Engineer: The target is a SpoIIAA-like protein from Pseudomonadota, or possibly one domain of it: MINIEETGNLIVVAVIGEFTLDDFRQFEDQVLYQFHFNGEANLLLDLRDMVSYSVDVAWKEIRFMREHGSKINRVAVVTDSQWQVWSAWVSNLFTDADVVVFSDYDEAYGWARI

The starting design is an 85-residue minibinder: NEKEKDARIFKILIQAAFGKPVPEKLRKEYKELTDDPITINALEAGIKLNEGKGTEEYEKLDDEFFEEFKKFMKKYFKKHGIKNN

Here is the predicted structure of the unmutated complex.
């Protein structure tokens, strides 16, 4: 399940429990909408409550980033330590973006909205 | 360390999936990082996919890469305690 909120050109995504293909579809639609109106986006990915991650979703993310990833400027990843390896992968997917991992949500939010 | 090594492996695989050529230097580095057949097969499939761009076989090569990539990802998730479905 995901929760998506927008503030300016920042998309805040909280993942709760399993990150599913339907969740990815919602994420994809919101990011494409932001690209349409602003030409670019920043992301905050709050993974503190994520429990599981699908291989099929990982494949869809790679294909999405191949096609659209150049329009993302900043990615803040909020995680405890359990998803550190996943955070390293995220930075590899966002090849043109600045990707920074935070343990504190408010620091991540302040950095990502600039 | 093991996490950094696996991150580098994934980066080289992503270069293959994004359609960038994987030069011999990177192929050699990859074989120094891993001797695991699943991980090696994923790179080989990615190289074939990239070389097959614009051919009639591209869709078949894409399906083949996806199957090898899934095997790699399942092994990686299990290795690092990542729960998947």
């Amino acid at each position: 399940m995901i929760n998506i909120e927008e503030t300016g050109n920042l998309i805040v995504v909280a993942v709760i429990g399993e990150f599913t293909l339907d969740d990815f579809r919602q994420f994809e639609d919101q990011v494409l909408y932001q690209f349409h109106f602003n030409g670019e986006a920043n992301l905050l990915l709050d993974l503190r409550d994520m429990v599981s991650y699908s291989v099929d979703v990982a494949w869809k993310e790679i294909r999405f980033m191949r096609e659209h990833g150049s329009k993302i400027n900043r990615v803040a990843v909020v995680t405890d330590s359990q998803w550190q390896v996943w955070s390293a992968w995220v930075s590899n997917l966002f090849t043109d973006a600045d990707v920074v991992v935070f343990s504190d949500y408010d620091e991540a939010y302040g950095w990502a909205r600039i | 360390n093991e996490k950094e090594k696996d991150a580098r492996i994934f980066k080289i695989l992503i270069q293959a999936a994004f359609g960038k050529p994987v030069p011999e230097k990177l192929r050699k580095e990859y074989k120094e990082l891993t001797d695991d057949p699943i991980t090696i097969n994923a790179l080989e499939a990615g190289i074939k996919l990239n070389e097959g761009k614009g051919t009639e076989e591209y869709e078949k090569l894409d399906d083949e890469f996806f199957e090898e990539f899934k095997k790699f990802m399942k092994k990686y998730f299990k290795k690092h305690g990542i729960k998947n479905n």

What is the site like?

Analyst: The target's helices present Val55, Trp59, Ile62, Met65 and Trp89, a hydrophobic surface bordered by Asp56, Arg66, Asn92 and loops carrying Tyr53 and Thr95. Every structure and outcome here is predicted; none is measured.

Engineer: Is the binder's F10Q mutant an improvement on the start?

Analyst: No, it is predicted to be roughly equal, so the start stays. In binder helix 1, Phe10 lies against target Trp89 and Asn92, while glutamine keeps only Trp89. Other helix 1 contacts go too, but binder Phe69 and Phe72 reach Trp89, perhaps compensating.

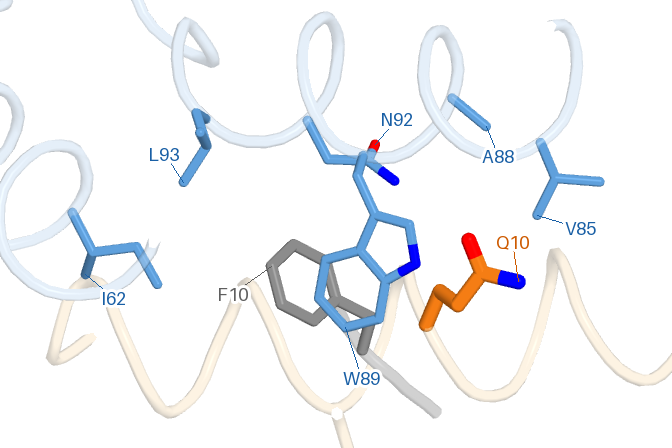
F10Q near target Trp89 and Asn92, with the old side chain gray, the new one orange and target residues blue. Here and below, any dashes link polar atoms that lie close in one sampled model; the text follows the consensus of the predictions, so the two can differ.

Engineer: Would you expect F66V to loosen the binder's hold?

Analyst: No, the modelled hold is about the same, and valine is not kept. Either side chain, in binder helix 4, rests on target Trp59, suggesting that this contact needs no aromatic ring.

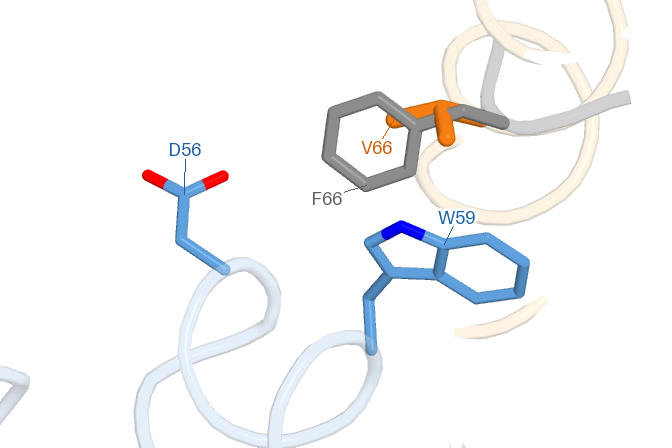
F66V beside target Asp56 and Trp59.

Engineer: Could F18S with F66E give a tighter hold?

Analyst: Yes, a tighter one is predicted, making this the best design so far. In helix 1, Phe18 covered target Met65, Arg66 and Thr95, whereas serine only grazes the last two. Glu66 still lies against target Trp59 and adds a hydrogen bond, as a carboxylate can with an indole NH. That may explain the gain, but neither replacement is isolated.

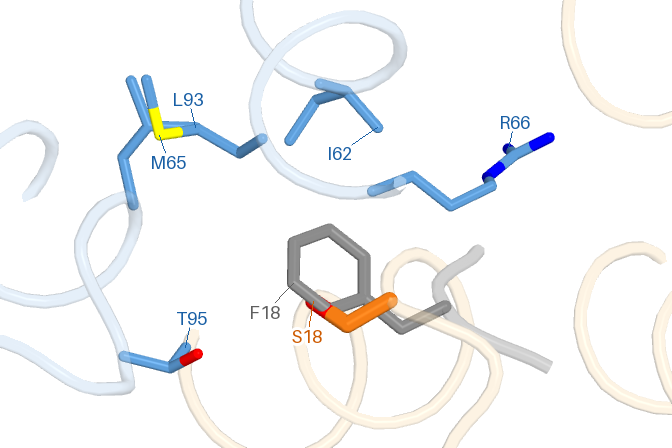
F18S beside target Met65, Arg66 and Thr95.

Engineer: After adding A17Q and D62Q, does binding go down?

Analyst: Yes, predicted binding falls, so both are dropped. In helix 1, Ala17's backbone hydrogen bond to target Arg66 gives way to glutamine packing against Trp59 and Ile62. In helix 4, Asp62 formed salt bridges with target Arg63 and Arg66, which neutral glutamine cannot do. Either loss could be responsible.

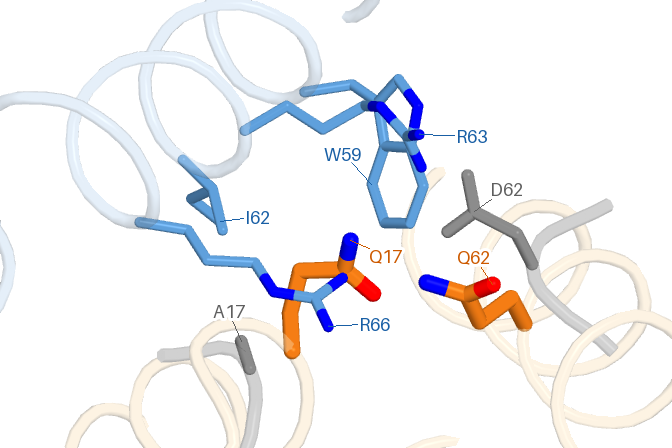
A17Q and D62Q among target Trp59, Ile62, Arg63 and Arg66.

Engineer: Suppose E66N and F77L are introduced. What happens?

Analyst: Binding is expected to weaken, and neither is kept. Glu66 bonded to target Trp59, and Phe77, also in helix 4, sat against target Tyr53 and Val55. The mutant cannot be placed reliably, so its contacts offer no explanation.

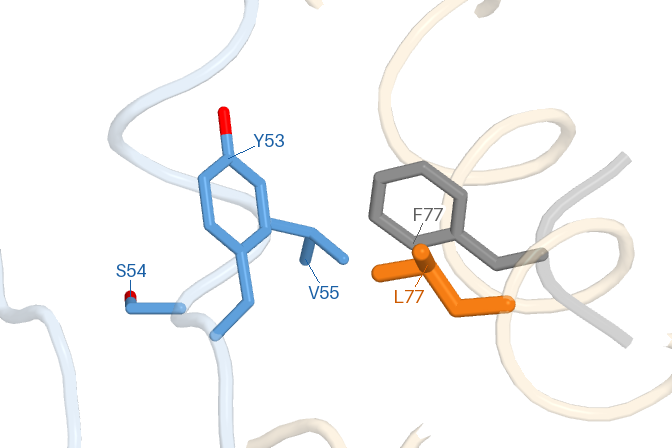
F77L beside target Tyr53, Ser54 and Val55.

Engineer: Does F10Q enhance binding now that Ser18 and Glu66 are present?

Analyst: No, computed binding is essentially unaltered, so Phe10 stays. Glutamine keeps the contact with target Trp89 and trades packing against Asn92 for a hydrogen bond, apparently an even exchange.

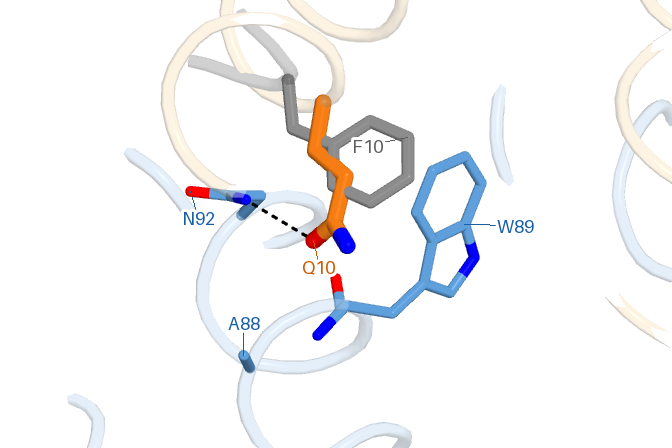
F10Q beside target Ala88, Trp89 and Asn92.

Engineer: Is F65Y an improvement on the best design so far?

Analyst: No, the prediction is about level, and Phe65 remains. Both rings lean from helix 4 onto target Trp59, and the added hydroxyl finds no hydrogen-bond partner on the target.

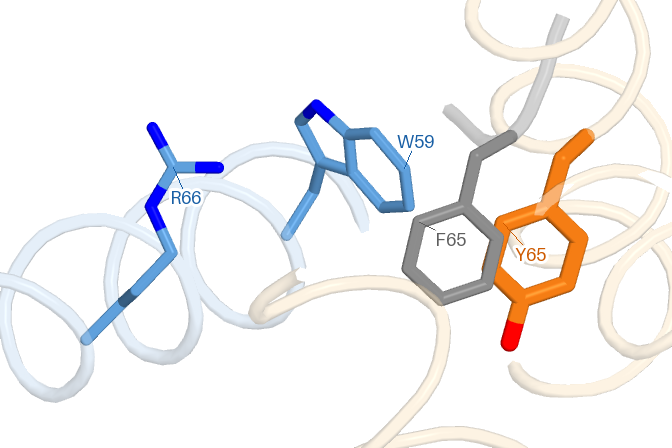
F65Y beside target Trp59 and Arg66.

Engineer: Would you expect K11L to loosen the hold?

Analyst: Yes, the predicted hold is far looser, so Lys11 stays. This helix 1 lysine only brushed target Asn92, and the mutant has no dependable bound arrangement. The contacts don't explain so large a loss.

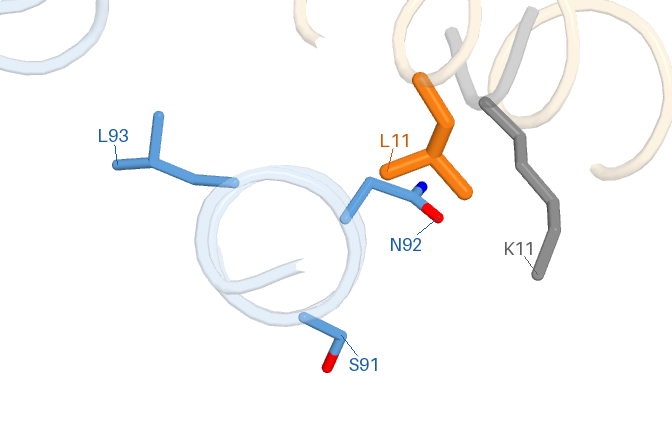
K11L laid onto the earlier design's pose, near target Ser91, Asn92 and Leu93.

Engineer: Could F77M tighten the hold?

Analyst: Yes, the modelled hold tightens, and this becomes the best design so far. Phenylalanine touched target Tyr53 and Val55; methionine touches just Tyr53. Elsewhere, binder Ile14 reaches target Asn92, binder Asp62 reaches Trp59, and binder Asn85 hydrogen-bonds to the backbone of target Phe19. A flexible side chain may let the surrounding interface settle better.

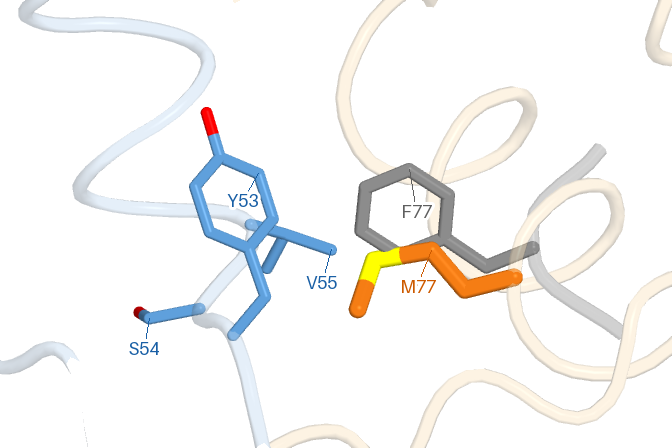
F77M beside target Tyr53, Ser54 and Val55.

Engineer: Suppose F10Q goes into this Met77 design. What happens?

Analyst: Predicted binding weakens sharply, and it is dropped. Phe10 only skimmed target Trp89 and Asn92, and glutamine does pack against Trp89. However, binder Asp62, Phe69 and Asn85 lose their contacts with target Trp59, Ala58 and Phe19, respectively. The cost seems to lie in the wider fit, so a previously neutral replacement need not stay neutral.

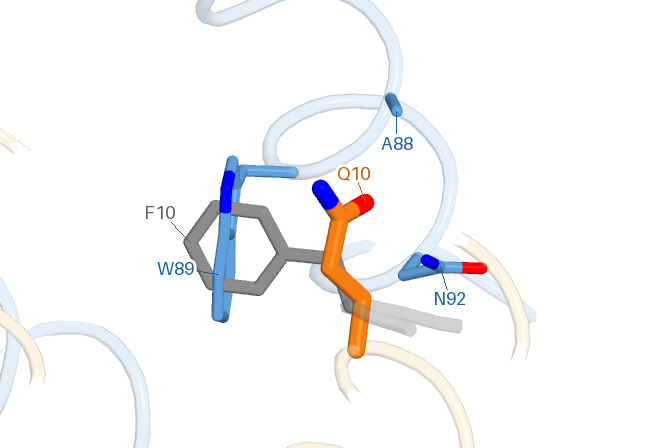
F10Q near target Ala88, Trp89 and Asn92.

Engineer: With K11N and E66I together, does binding go down?

Analyst: Yes, steeply in the prediction, and neither is carried forward. Lys11 had only slight contact with target Asn92, while Glu66 made a hydrogen bond to Trp59 that isoleucine's side chain cannot. The mutant's placement is uncertain, and either replacement could be at fault.

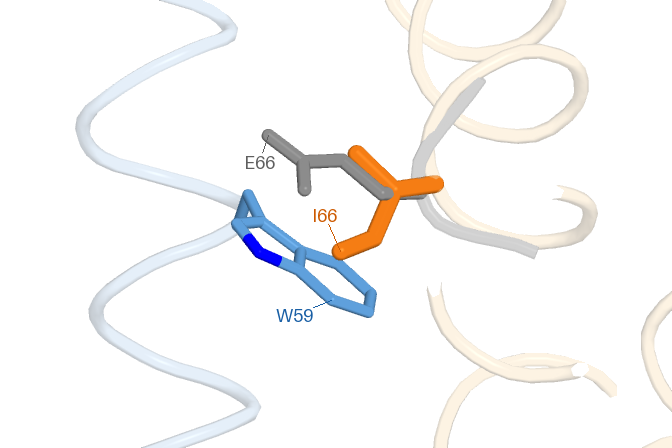
E66I laid onto the earlier design's pose, beside target Trp59.

Engineer: Does F10V enhance binding?

Analyst: No, it reduces computed binding, so Phe10 stays. Valine packs against target Trp89, which the ring only skimmed, but binder Asn85 loses its contacts with target Phe19, Tyr53 and Ser54. Again, the harm may arise far from the replacement.

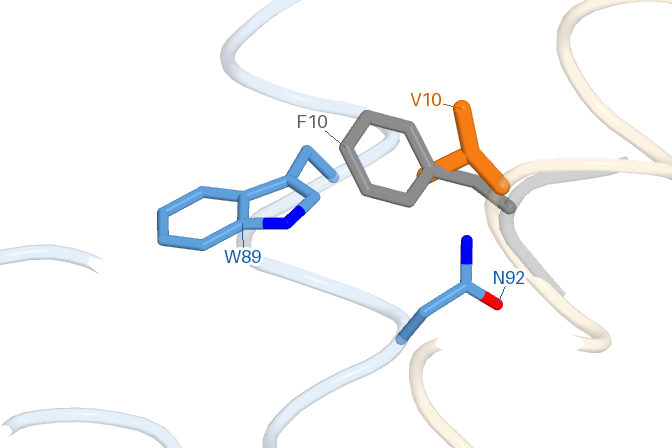
F10V beside target Trp89 and Asn92.

Engineer: Is E66Y an improvement on the best design so far?

Analyst: No, it is predicted to be a large step backward and is discarded. Tyrosine still rests on target Trp59, but its hydrogen bond goes to Asp56 instead. Binder Lys70 loses its salt bridge with that aspartate, suggesting that tyrosine displaces a useful partner.

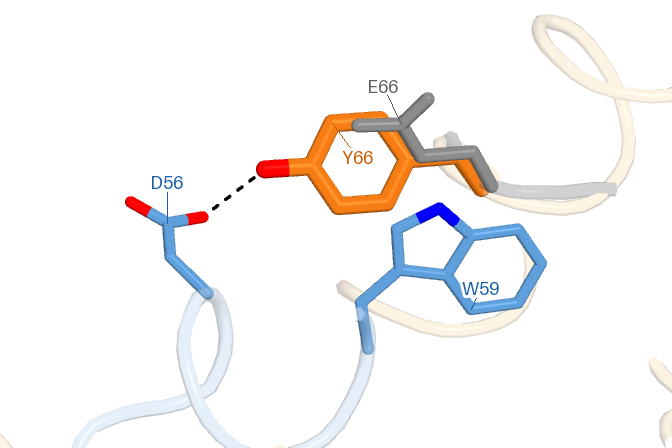
E66Y beside target Asp56 and Trp59.

Engineer: Would you expect S18L to loosen the hold?

Analyst: No, it tightens the predicted hold and gives a new best design so far. Serine hardly reached target Arg66, whereas leucine nestles against Met65 and Thr95. It probably helps by covering nonpolar surface that serine leaves open.

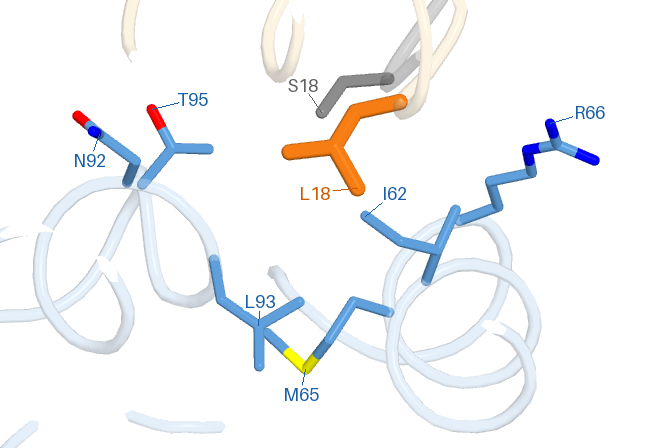
S18L among target Met65, Arg66 and Thr95.

Engineer: Could E66Y give a tighter hold with Leu18 in place?

Analyst: No, the modelled hold is looser, so Glu66 remains. The hydrogen bond again moves from target Trp59 to Asp56, while binder Ile14, Asp62 and Lys70 stop packing against target Ile62, Trp59 and Asp56, respectively.

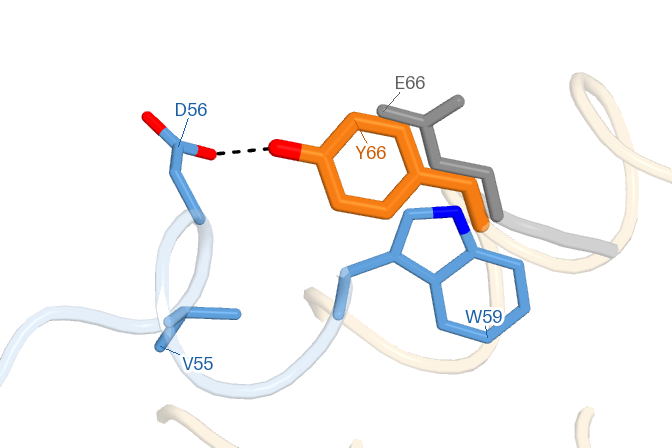
E66Y near target Val55, Asp56 and Trp59.

Engineer: Suppose K11E and Y76R are introduced. What happens?

Analyst: Little change is predicted, and the pair is not kept. Lys11 lay against target Asn92, which glutamate only brushes. In helix 4, Tyr76 grazed target Val85 and Ala88, and arginine grazes just Ala88. Position 11 appears not to need a positive charge, though the replacements could offset each other.

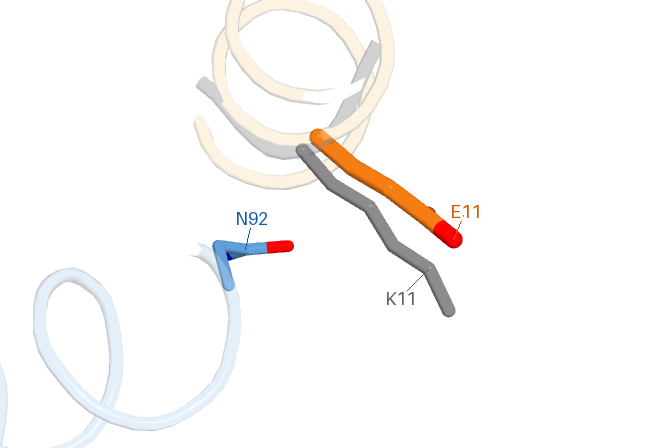
K11E beside target Asn92.

Engineer: Which design is best overall?

Analyst: The one carrying F18L, F66E and F77M, predicted to bind far better than the start, with a confidently modelled interface: NEKEKDARIFKILIQAALGKPVPEKLRKEYKELTDDPITINALEAGIKLNEGKGTEEYEKLDDEFEEEFKKFMKKYMKKHGIKNN

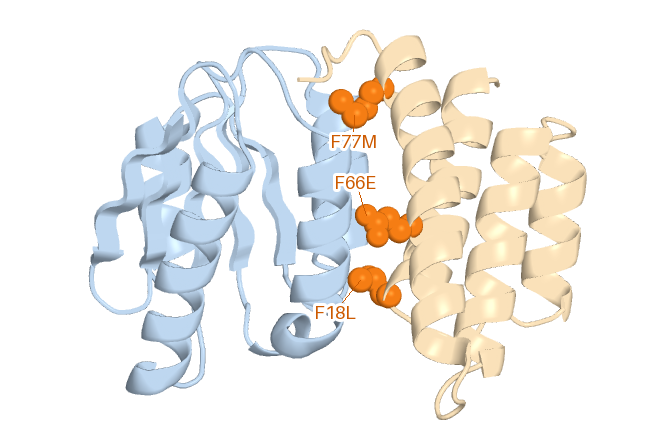
The final complex, with the target pale blue, the binder pale orange and side chains that differ from the start as orange spheres.

Engineer: What does this target want from a binder?

Analyst: The predictions favor a hydrophobic center with polar partners around it. Binder Ile14, Phe69 and Met73 together cover target Val55, Trp59, Ile62 and Trp89, while binder Lys83 and Asn85 pair with the backbone of target Tyr53. No mutant replaces these, so their importance is inferred from the structure.

Among the varied binder positions, the predictions favor leucine over serine at 18, against target Met65 and Thr95, and flexible methionine over phenylalanine at 77, against Tyr53. At 66 they favor glutamate, which hydrogen-bonds to target Trp59 and leaves Asp56 free for binder Lys70. Position 65 accepts phenylalanine or tyrosine. Binder Ala17 and Asp62 are worth keeping as partners of target Arg66, though they are only replaced together.

The predictions argue against tyrosine at 66, leucine at 11, and glutamine or valine at 10 once Met77 is present. The pairs E66N with F77L and K11N with E66I are also best avoided, although the blame within each remains unresolved.